# A nanobody against a bacterial Rrf2 family regulator

The starting design was a 118-residue nanobody, modelled against a transcriptional regulator of the Rrf2 family. Residues are numbered sequentially along each chain, not by an antibody scheme.

Target sequence: MLLTRASEYALLSLDVIRNSNVPMGAEQLATDLCIPKSFLAKILQSLAKKGILESRKGAHGGFILAKTIENISVREVIVAAEGKAPAVFDCTSYVATCPNGAIGT

Starting nanobody: QVQLQESGGGLVQPGGSLRLSCAASGSTSNILFMGWYRQVPGKERELVATISRSDLRLFADSARGRFTISRGNAKNTVYLQMNNLKPEDTAVYYCWSLEFRDTLRETWGQGTQVTVSS

Predicted structure:
């Protein structure tokens, strides 16, 4: 089974969050990754529910890693992003077009 | 376009080691992740290991502690070092890359066979 877009964005989000010295909000991440905030928010909330991320409250809130990368498996990221164990999916992909600048440069 | 070429597969006895290589060529500056999937016939592909541009490394549970993933000096080659191999590791291994410029794009290698058998 190929990764869905949700799983791919979960990986990208983990990479961005890991490298941030502040909690990352869904709005800033969605801007950085050039995708709708509502789509990304679902992924981040699921990662937090599964104990991969921690949600921090307040004006400077957002998401941080809940545990070290060494304790995060690929499988739990995929399961959190997709809502079940990896299997053959007929998944709808989200494709966004974004002005270049936030990611990949 | 990104193109991926795998090498390093082969036949090895249980307990042995192999090192897979994946060379990326073409327009590689926007690659964010590279990694390895494997596929056993009749089963779905699974992501075994991946490495981000910033050296975030993630592994499947079956690979943790036995496999390592690294990049070459030019960052366009990724290596999967597989140690203490088991018959269950027998599969076709595919290099995979994920790039982003204005959309996400995946690229796949042709696959290399790894066979662990006595």

The binder's CDR2 lay against the target's helical Leu14, Asp15, Arg18 and Asn19 and reached the stretch from Ile69 to Val74. CDR1 rested on the target's Leu11 and Leu12, while CDR3 and nearby framework residues met its N-terminal segment. All structures and binding effects described here come from computation, not experiment.

## The CDR2 loop

The first step put isoleucine in place of the binder's Arg53, which had no stable contact with the target. The variant ranked lower and was set aside. Isoleucine found no partner either, so the contacts did not explain the loss.

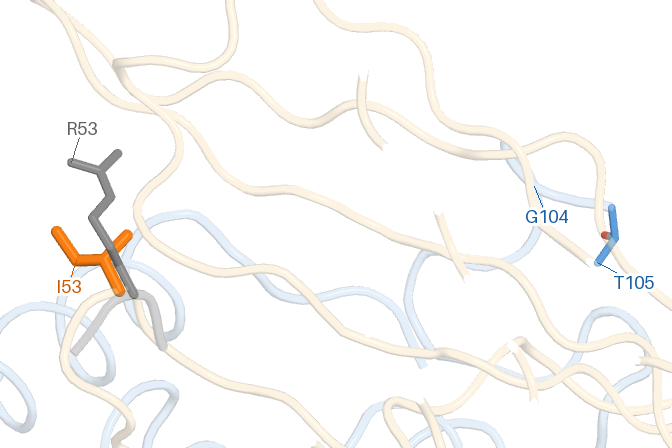
Isoleucine in place of Arg53 near the target's Gly104 and Thr105, with the old side chain gray, the new one orange and target residues blue. Here and below, any dashes link polar atoms that lie close in one sampled model; the discussion ignores those that don't recur across predictions.

Next came leucine in place of Ser54, which hydrogen-bonded to the target's Asp15, Arg18 and Asn19. By the model, this design was far less likely to bind, and it could not be placed reliably on the target. Leucine probably brought too much bulk to a polar site while removing the hydroxyl that suited it.

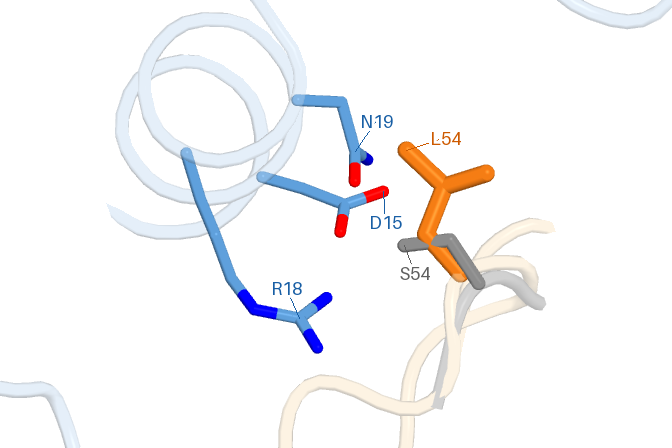
Leucine in place of Ser54, with the target's Asp15, Arg18 and Asn19.

Methionine was then tried in place of Leu56, which lay against the target's Leu14, Asp15, Arg18 and Ile69. The swap was expected to enhance affinity, and the variant became the running best. Methionine kept the same neighbors, and its flexible, unbranched chain may have fitted them more comfortably. Elsewhere, the binder's Arg64 gained a hydrogen bond to the backbone of the target's Glu70, while its Leu58 lost contact with the target's Val74.

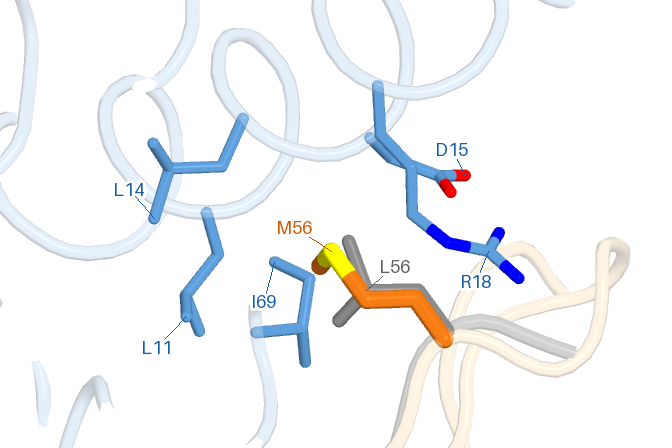
Methionine in place of Leu56, among the target's Leu11, Leu14, Asp15, Arg18 and Ile69.

## CDR1 and the neighboring loops

Phenylalanine in place of the binder's Asn30 altered a position with no lasting target contact. The ranking hardly moved, and asparagine stayed. The ring also went unpartnered, suggesting that this position lay outside the interface.

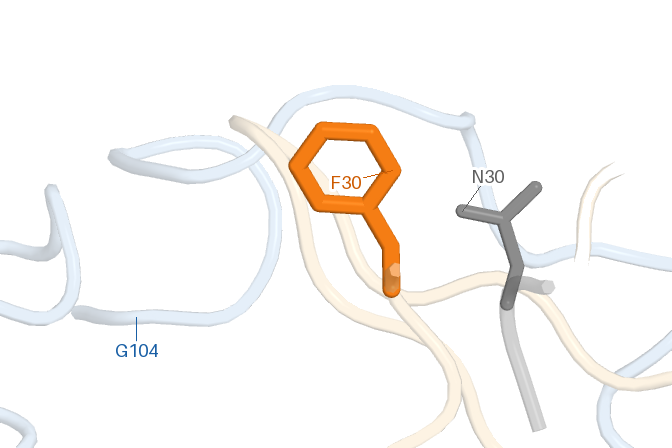
Phenylalanine in place of Asn30, near the target's Gly104.

The following step put tyrosine in place of Phe33, whose ring sat on the target's Leu11 and Leu12. This gave a poorer predicted binder, which was dropped. Tyrosine kept both contacts and added a hydrogen bond to the Leu11 backbone, and the binder's Ser52 settled against the target's Asp15. Burying a hydroxyl beside the leucines may have cost more than the new bond repaid.

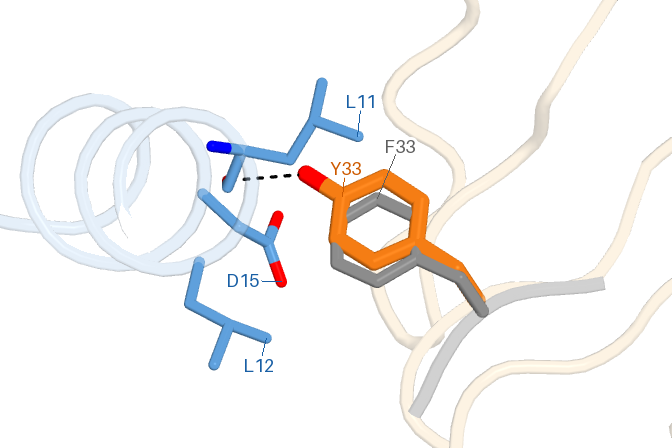
Tyrosine in place of Phe33, with the target's Leu11, Leu12 and Asp15.

In CDR3, isoleucine was tried in place of Thr103, which only grazed the target's Arg5 and Val95. Predicted binding was essentially unchanged, so threonine remained. Isoleucine rested against Val95, but this peripheral contact apparently added little.

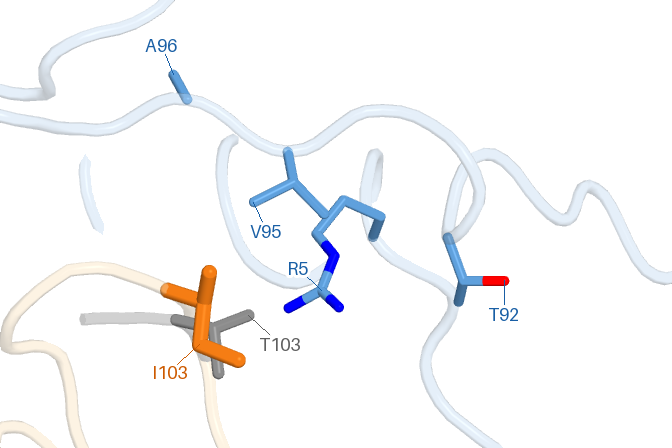
Isoleucine in place of Thr103, near the target's Arg5, Thr92, Val95 and Ala96.

One step combined threonine in place of Arg53, glutamate in place of both Asp55 and Met56, and valine in place of Phe59. Arg53 and Asp55 had brushed the target's Ile103 and Arg18, respectively. Met56 had occupied the patch around the target's Leu14 and Ile69, and Phe59 had paired its backbone with the target's Val74.

The combination ranked far lower and was discarded. The binder adopted another pose, with Glu56 only skimming the target's Arg5, Glu8 and Tyr9, Val59 grazing the target's Cys34, and the other new residues unengaged. A negative charge on a partly hydrophobic patch beside the target's Asp15 was a plausible cause, though it was not tested alone.

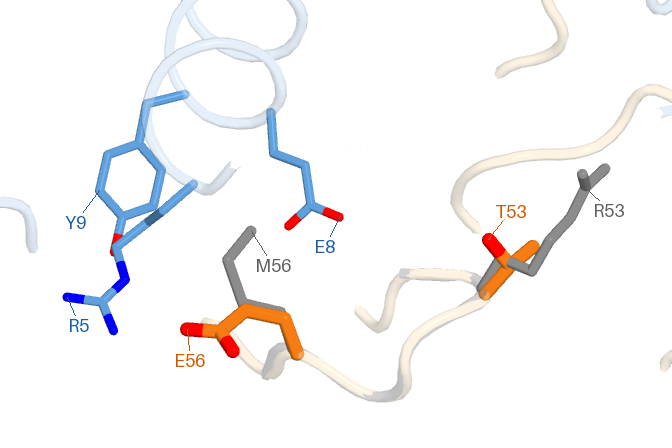
Glutamate in place of Met56 and threonine in place of Arg53, with the target's Arg5, Glu8 and Tyr9.

Another step spanned all three loops, with histidine in place of Leu32, threonine in place of Ser54 and arginine in place of Phe100. Leu32 had touched the target's Leu12, Ser54 its polar cluster of Asp15, Arg18 and Asn19, and Phe100 its Val95. Together the swaps were expected to help, and all passed into the running best.

His32 stayed on the target's Leu12 and added a hydrogen bond to Asp15. Thr54 preserved serine's hydrogen bonds, while Arg100 lightly touched the target's Leu12, Asp32 and Leu33. A better polar match around Asp15 may have contributed, but no single swap could be credited.

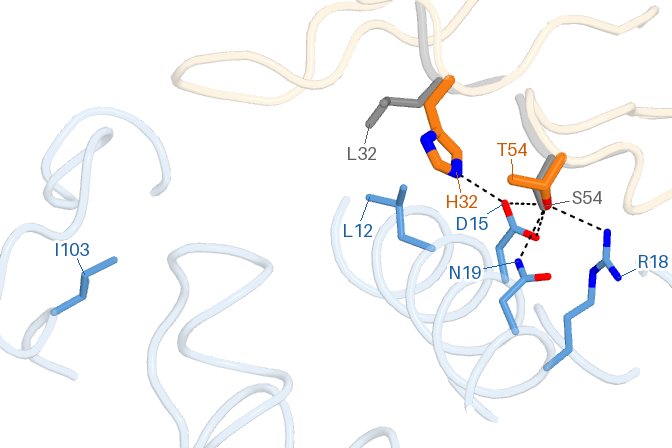
Threonine in place of Ser54 and histidine in place of Leu32, with the target's Leu12, Asp15, Arg18, Asn19 and Ile103.

## CDR3 and the target's N-terminus

The next variant had glycine in place of both Asn30 and Asp102, tyrosine in place of Glu99, and glutamine in place of Glu106. Of the old residues, only Glu106 made steady contact, lying against the target's like-charged Glu8. This was a better predicted binder and became the running best.

Gln106 hydrogen-bonded to the target's Glu8 and the backbone of Leu3, and lay against Leu2 and Leu3. The other new residues stayed clear. The binder's Ser52 and Leu58 gained packing against the target's Asp15 and Val74, respectively, while its His32 and Tyr37 lost hydrogen bonds. Trading repulsion for hydrogen bonding was the likeliest explanation, although the glutamine was never tested separately.

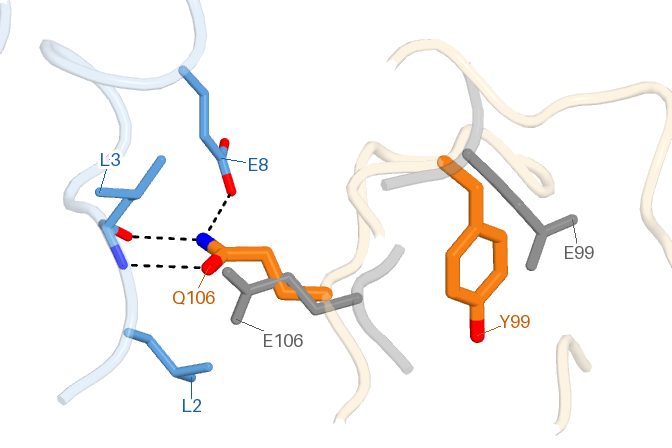
Glutamine in place of Glu106 and tyrosine in place of Glu99, with the target's Leu2, Leu3 and Glu8.

Then came valine in place of Leu58, glycine in place of Leu98, lysine in place of Arg100 and proline in place of Leu104. On the target, Leu58 had covered Ile72 and Val74, Leu98 had touched Glu8, and Arg100 had by now hydrogen-bonded to the Leu33 backbone. The binder's Leu104 had lain across the target's Glu8, Tyr9 and Leu12, with a backbone hydrogen bond to Arg5.

The set was expected to reduce affinity sharply and was not kept. In a shifted pose, Val58 met the target's Ser73 and Val74, Gly98 scarcely reached Glu8, and Lys100 moved onto Leu12. Pro104, which has no backbone NH, still touched the target's Arg5, Glu8 and Tyr9 but lacked the hydrogen bond. Trimming several leucines at once probably loosened the fit, despite some new contacts elsewhere.

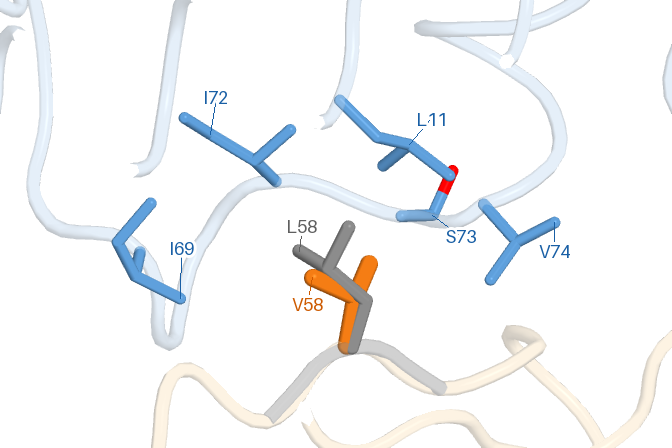
Valine in place of Leu58, with the target's Leu11, Ile69, Ile72, Ser73 and Val74.

## Around the target's Asp15 and Arg18

Arginine in place of the binder's Met56 changed the side chain that met the target's Leu14, Asp15, Arg18 and Ile69. The design ranked far lower, with no dependable pose, and methionine stayed. Like the earlier glutamate, arginine probably suited the hydrophobic part of this patch badly, and it may also have been repelled by Arg18.

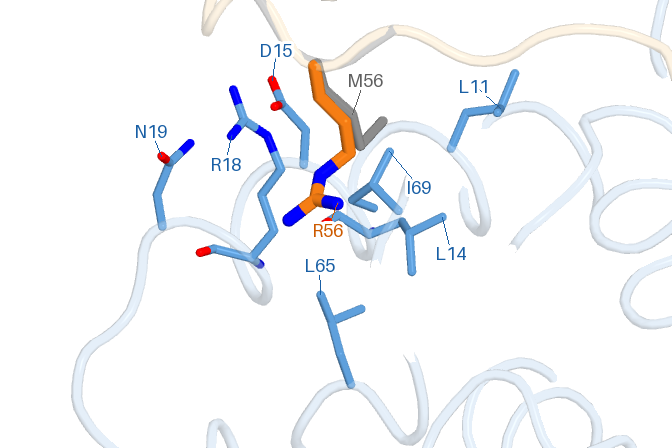
Arginine in place of Met56, with target residues including Leu14, Asp15, Arg18 and Ile69.

Aspartate was tried in place of Ser52, which sat against the target's Asp15 and hydrogen-bonded to it. The swap was expected to hurt badly and was rejected. No convincing complex emerged, most likely because a hydrogen-bond donor had given way to a carboxylate facing another carboxylate.

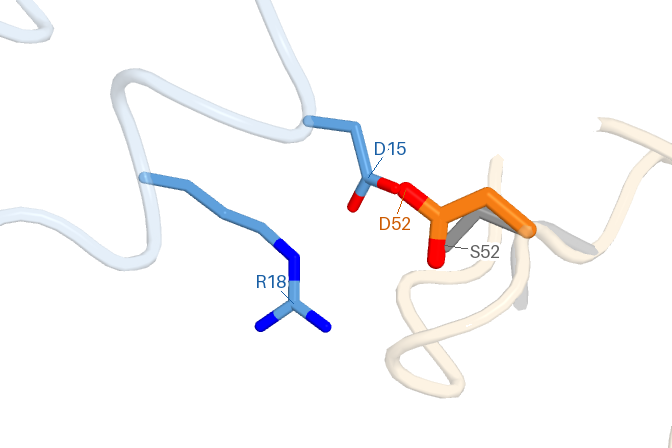
Aspartate in place of Ser52, with the target's Asp15 and Arg18.

A further step put arginine in place of Thr50, aspartate in place of Arg53 and valine in place of Thr54. Thr50 and Arg53 had grazed the target's Val74 and Asp15, respectively, while Thr54 had bonded to Asp15, Arg18 and Asn19. The result was a much poorer predicted binder with no reliable pose, and it was abandoned. Valine has threonine's shape without its hydroxyl, so the loss echoed that seen with leucine here, though either new charge could also have been responsible.

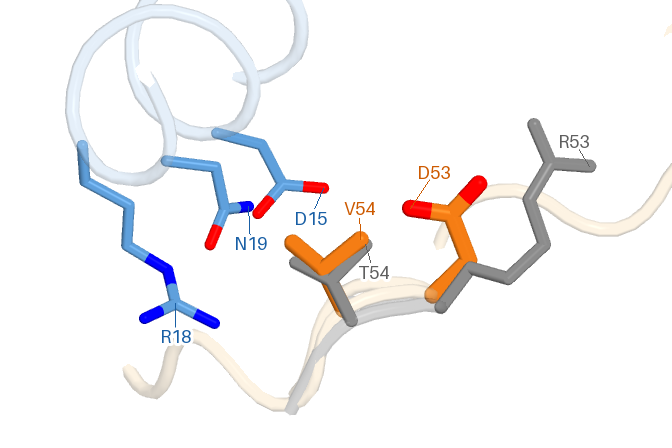
Valine in place of Thr54 and aspartate in place of Arg53, with the target's Asp15, Arg18 and Asn19.

## The rim of the interface

Serine in place of Gly30, alanine in place of Arg57 and tyrosine in place of Thr103 were tried together. Gly30 had no steady partner, while Arg57 and Thr103 brushed the target's Ile69 and Arg5, respectively. The variant ranked about level with the running best, which stood. The new residues were just as loosely engaged, which probably explained the indifference.

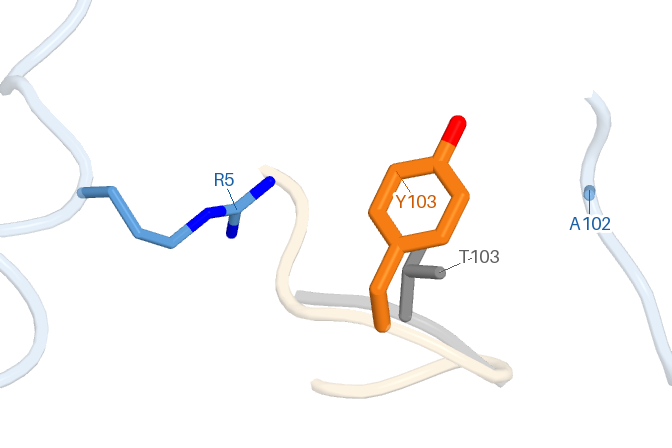
Tyrosine in place of Thr103, near the target's Arg5 and Ala102.

Isoleucine in place of Thr103, which still grazed the target's Arg5, was revisited in this newer background. It was expected neither to help nor to hurt and was not adopted. This time isoleucine rested on the target's Ala96, again apparently too marginal a contact to matter.

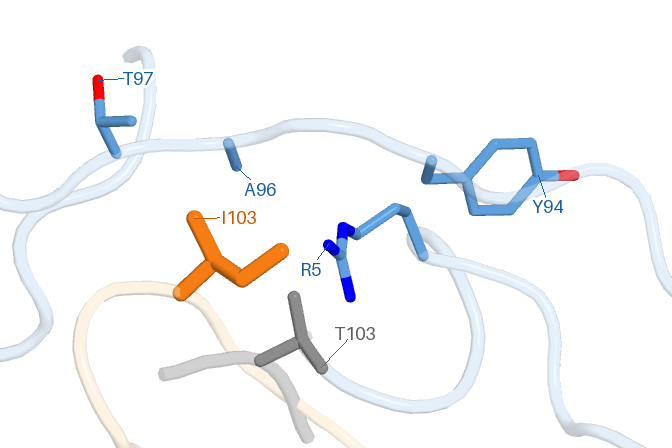
Isoleucine in place of Thr103, near the target's Arg5, Tyr94, Ala96 and Thr97.

Arginine in place of the binder's Gly102 added a long side chain where there had been no persistent contact. Predicted affinity stayed about the same, and glycine was retained. The arginine found no regular partner and presumably remained in solvent.

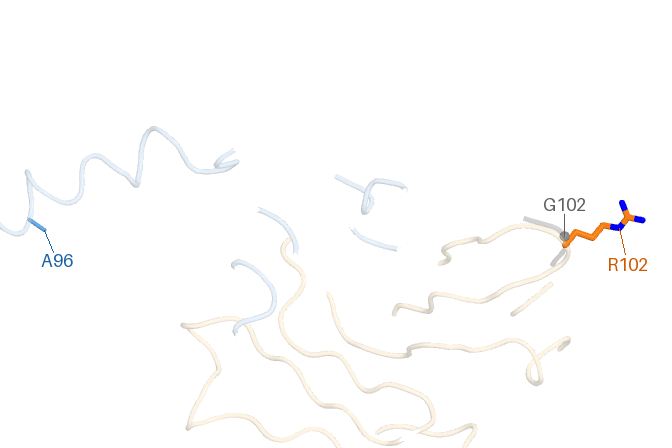
Arginine in place of Gly102, near the target's Ala96.

## The face around the target's Leu11 and Leu12

The next step put asparagine in place of Phe33, glutamine in place of Phe59 and valine in place of Leu104. On the target, Phe33 had covered Leu11 and Leu12, Phe59 had bonded to the Val74 backbone, and Leu104 had engaged Arg5, Glu8, Tyr9 and Leu12. The model rated this variant far less likely to bind, so it was dropped.

Asn33 lost touch with the target, and Val104 reached only its Glu8. Gln59 kept the backbone bond, which needs no particular side chain. Lost hydrophobic cover at binder positions 33 and 104 was therefore the more likely cause.

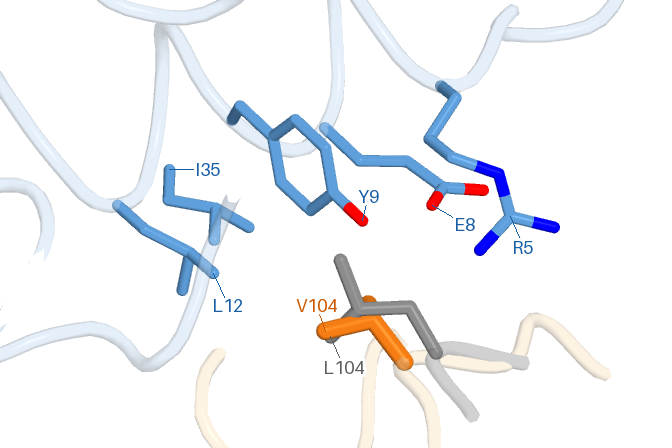
Valine in place of Leu104, with the target's Arg5, Glu8, Tyr9, Leu12 and Ile35.

Another variant carried tyrosine in place of both His32 and Gln106, leucine in place of Phe33, and asparagine in place of Thr54. His32 and Phe33 had rested on the target's leucines, Thr54 had bonded to its polar cluster, and Gln106 to its Leu3 and Glu8. It ranked lower, leaving the running best unchanged.

The binder's Tyr32 and Leu33 kept their predecessors' contacts. Asn54 still bonded to the target's Asp15 and, through backbone, to Arg18, but lost the other bonds to Arg18 and Asn19. Tyr106 touched only the target's Leu2. The thinner hydrogen bonding may explain the decline, though the swaps could not be separated.

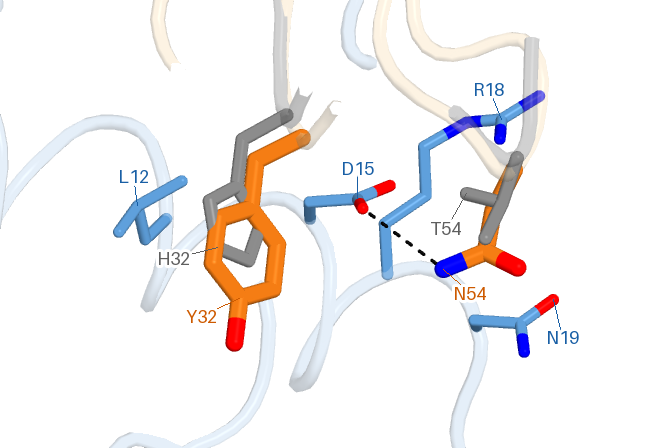
Asparagine in place of Thr54 and tyrosine in place of His32, with the target's Leu12, Asp15, Arg18 and Asn19.

## What the target asks of a binder

The best design overall carried Gly30, His32, Thr54, Met56, Tyr99, Arg100, Gly102 and Gln106. It ranked far above the start, and its interface was modelled with confidence.

Final nanobody: QVQLQESGGGLVQPGGSLRLSCAASGSTSGIHFMGWYRQVPGKERELVATISRTDMRLFADSARGRFTISRGNAKNTVYLQMNNLKPEDTAVYYCWSLYRRGTLRQTWGQGTQVTVSS

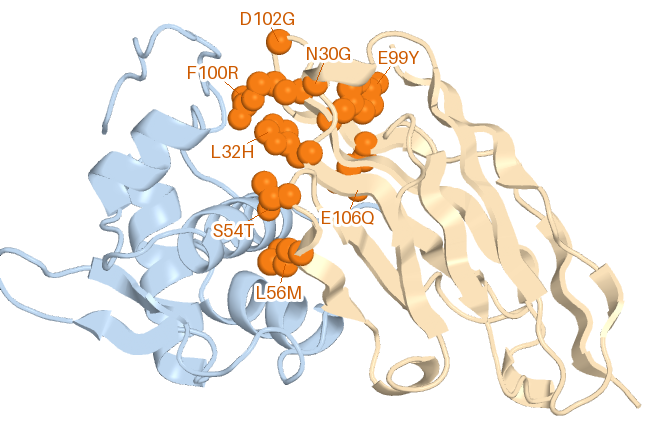
The whole final complex, with the target pale blue, the binder pale orange and side chains that differ from the start as orange spheres.

The predictions favored small hydroxyl side chains at binder positions 52 and 54, facing the target's Asp15, Arg18 and Asn19. They favored uncharged, hydrophobic residues alongside: methionine at 56 against the target's Leu14 and Ile69, and phenylalanine at 33 over its Leu11 and Leu12. Combined swaps also pointed, less firmly, to keeping the binder's leucines at 58, 98 and 104 and to a neutral amide at 106, beside the target's Glu8. Binder positions 30, 102 and 103 tolerated variety but offered little.

The predictions argued against an acid facing the target's Asp15, a charge at binder position 56, a purely hydrophobic residue at 54, an added hydroxyl at 33, and shrinking the side chains that covered the target's helical face.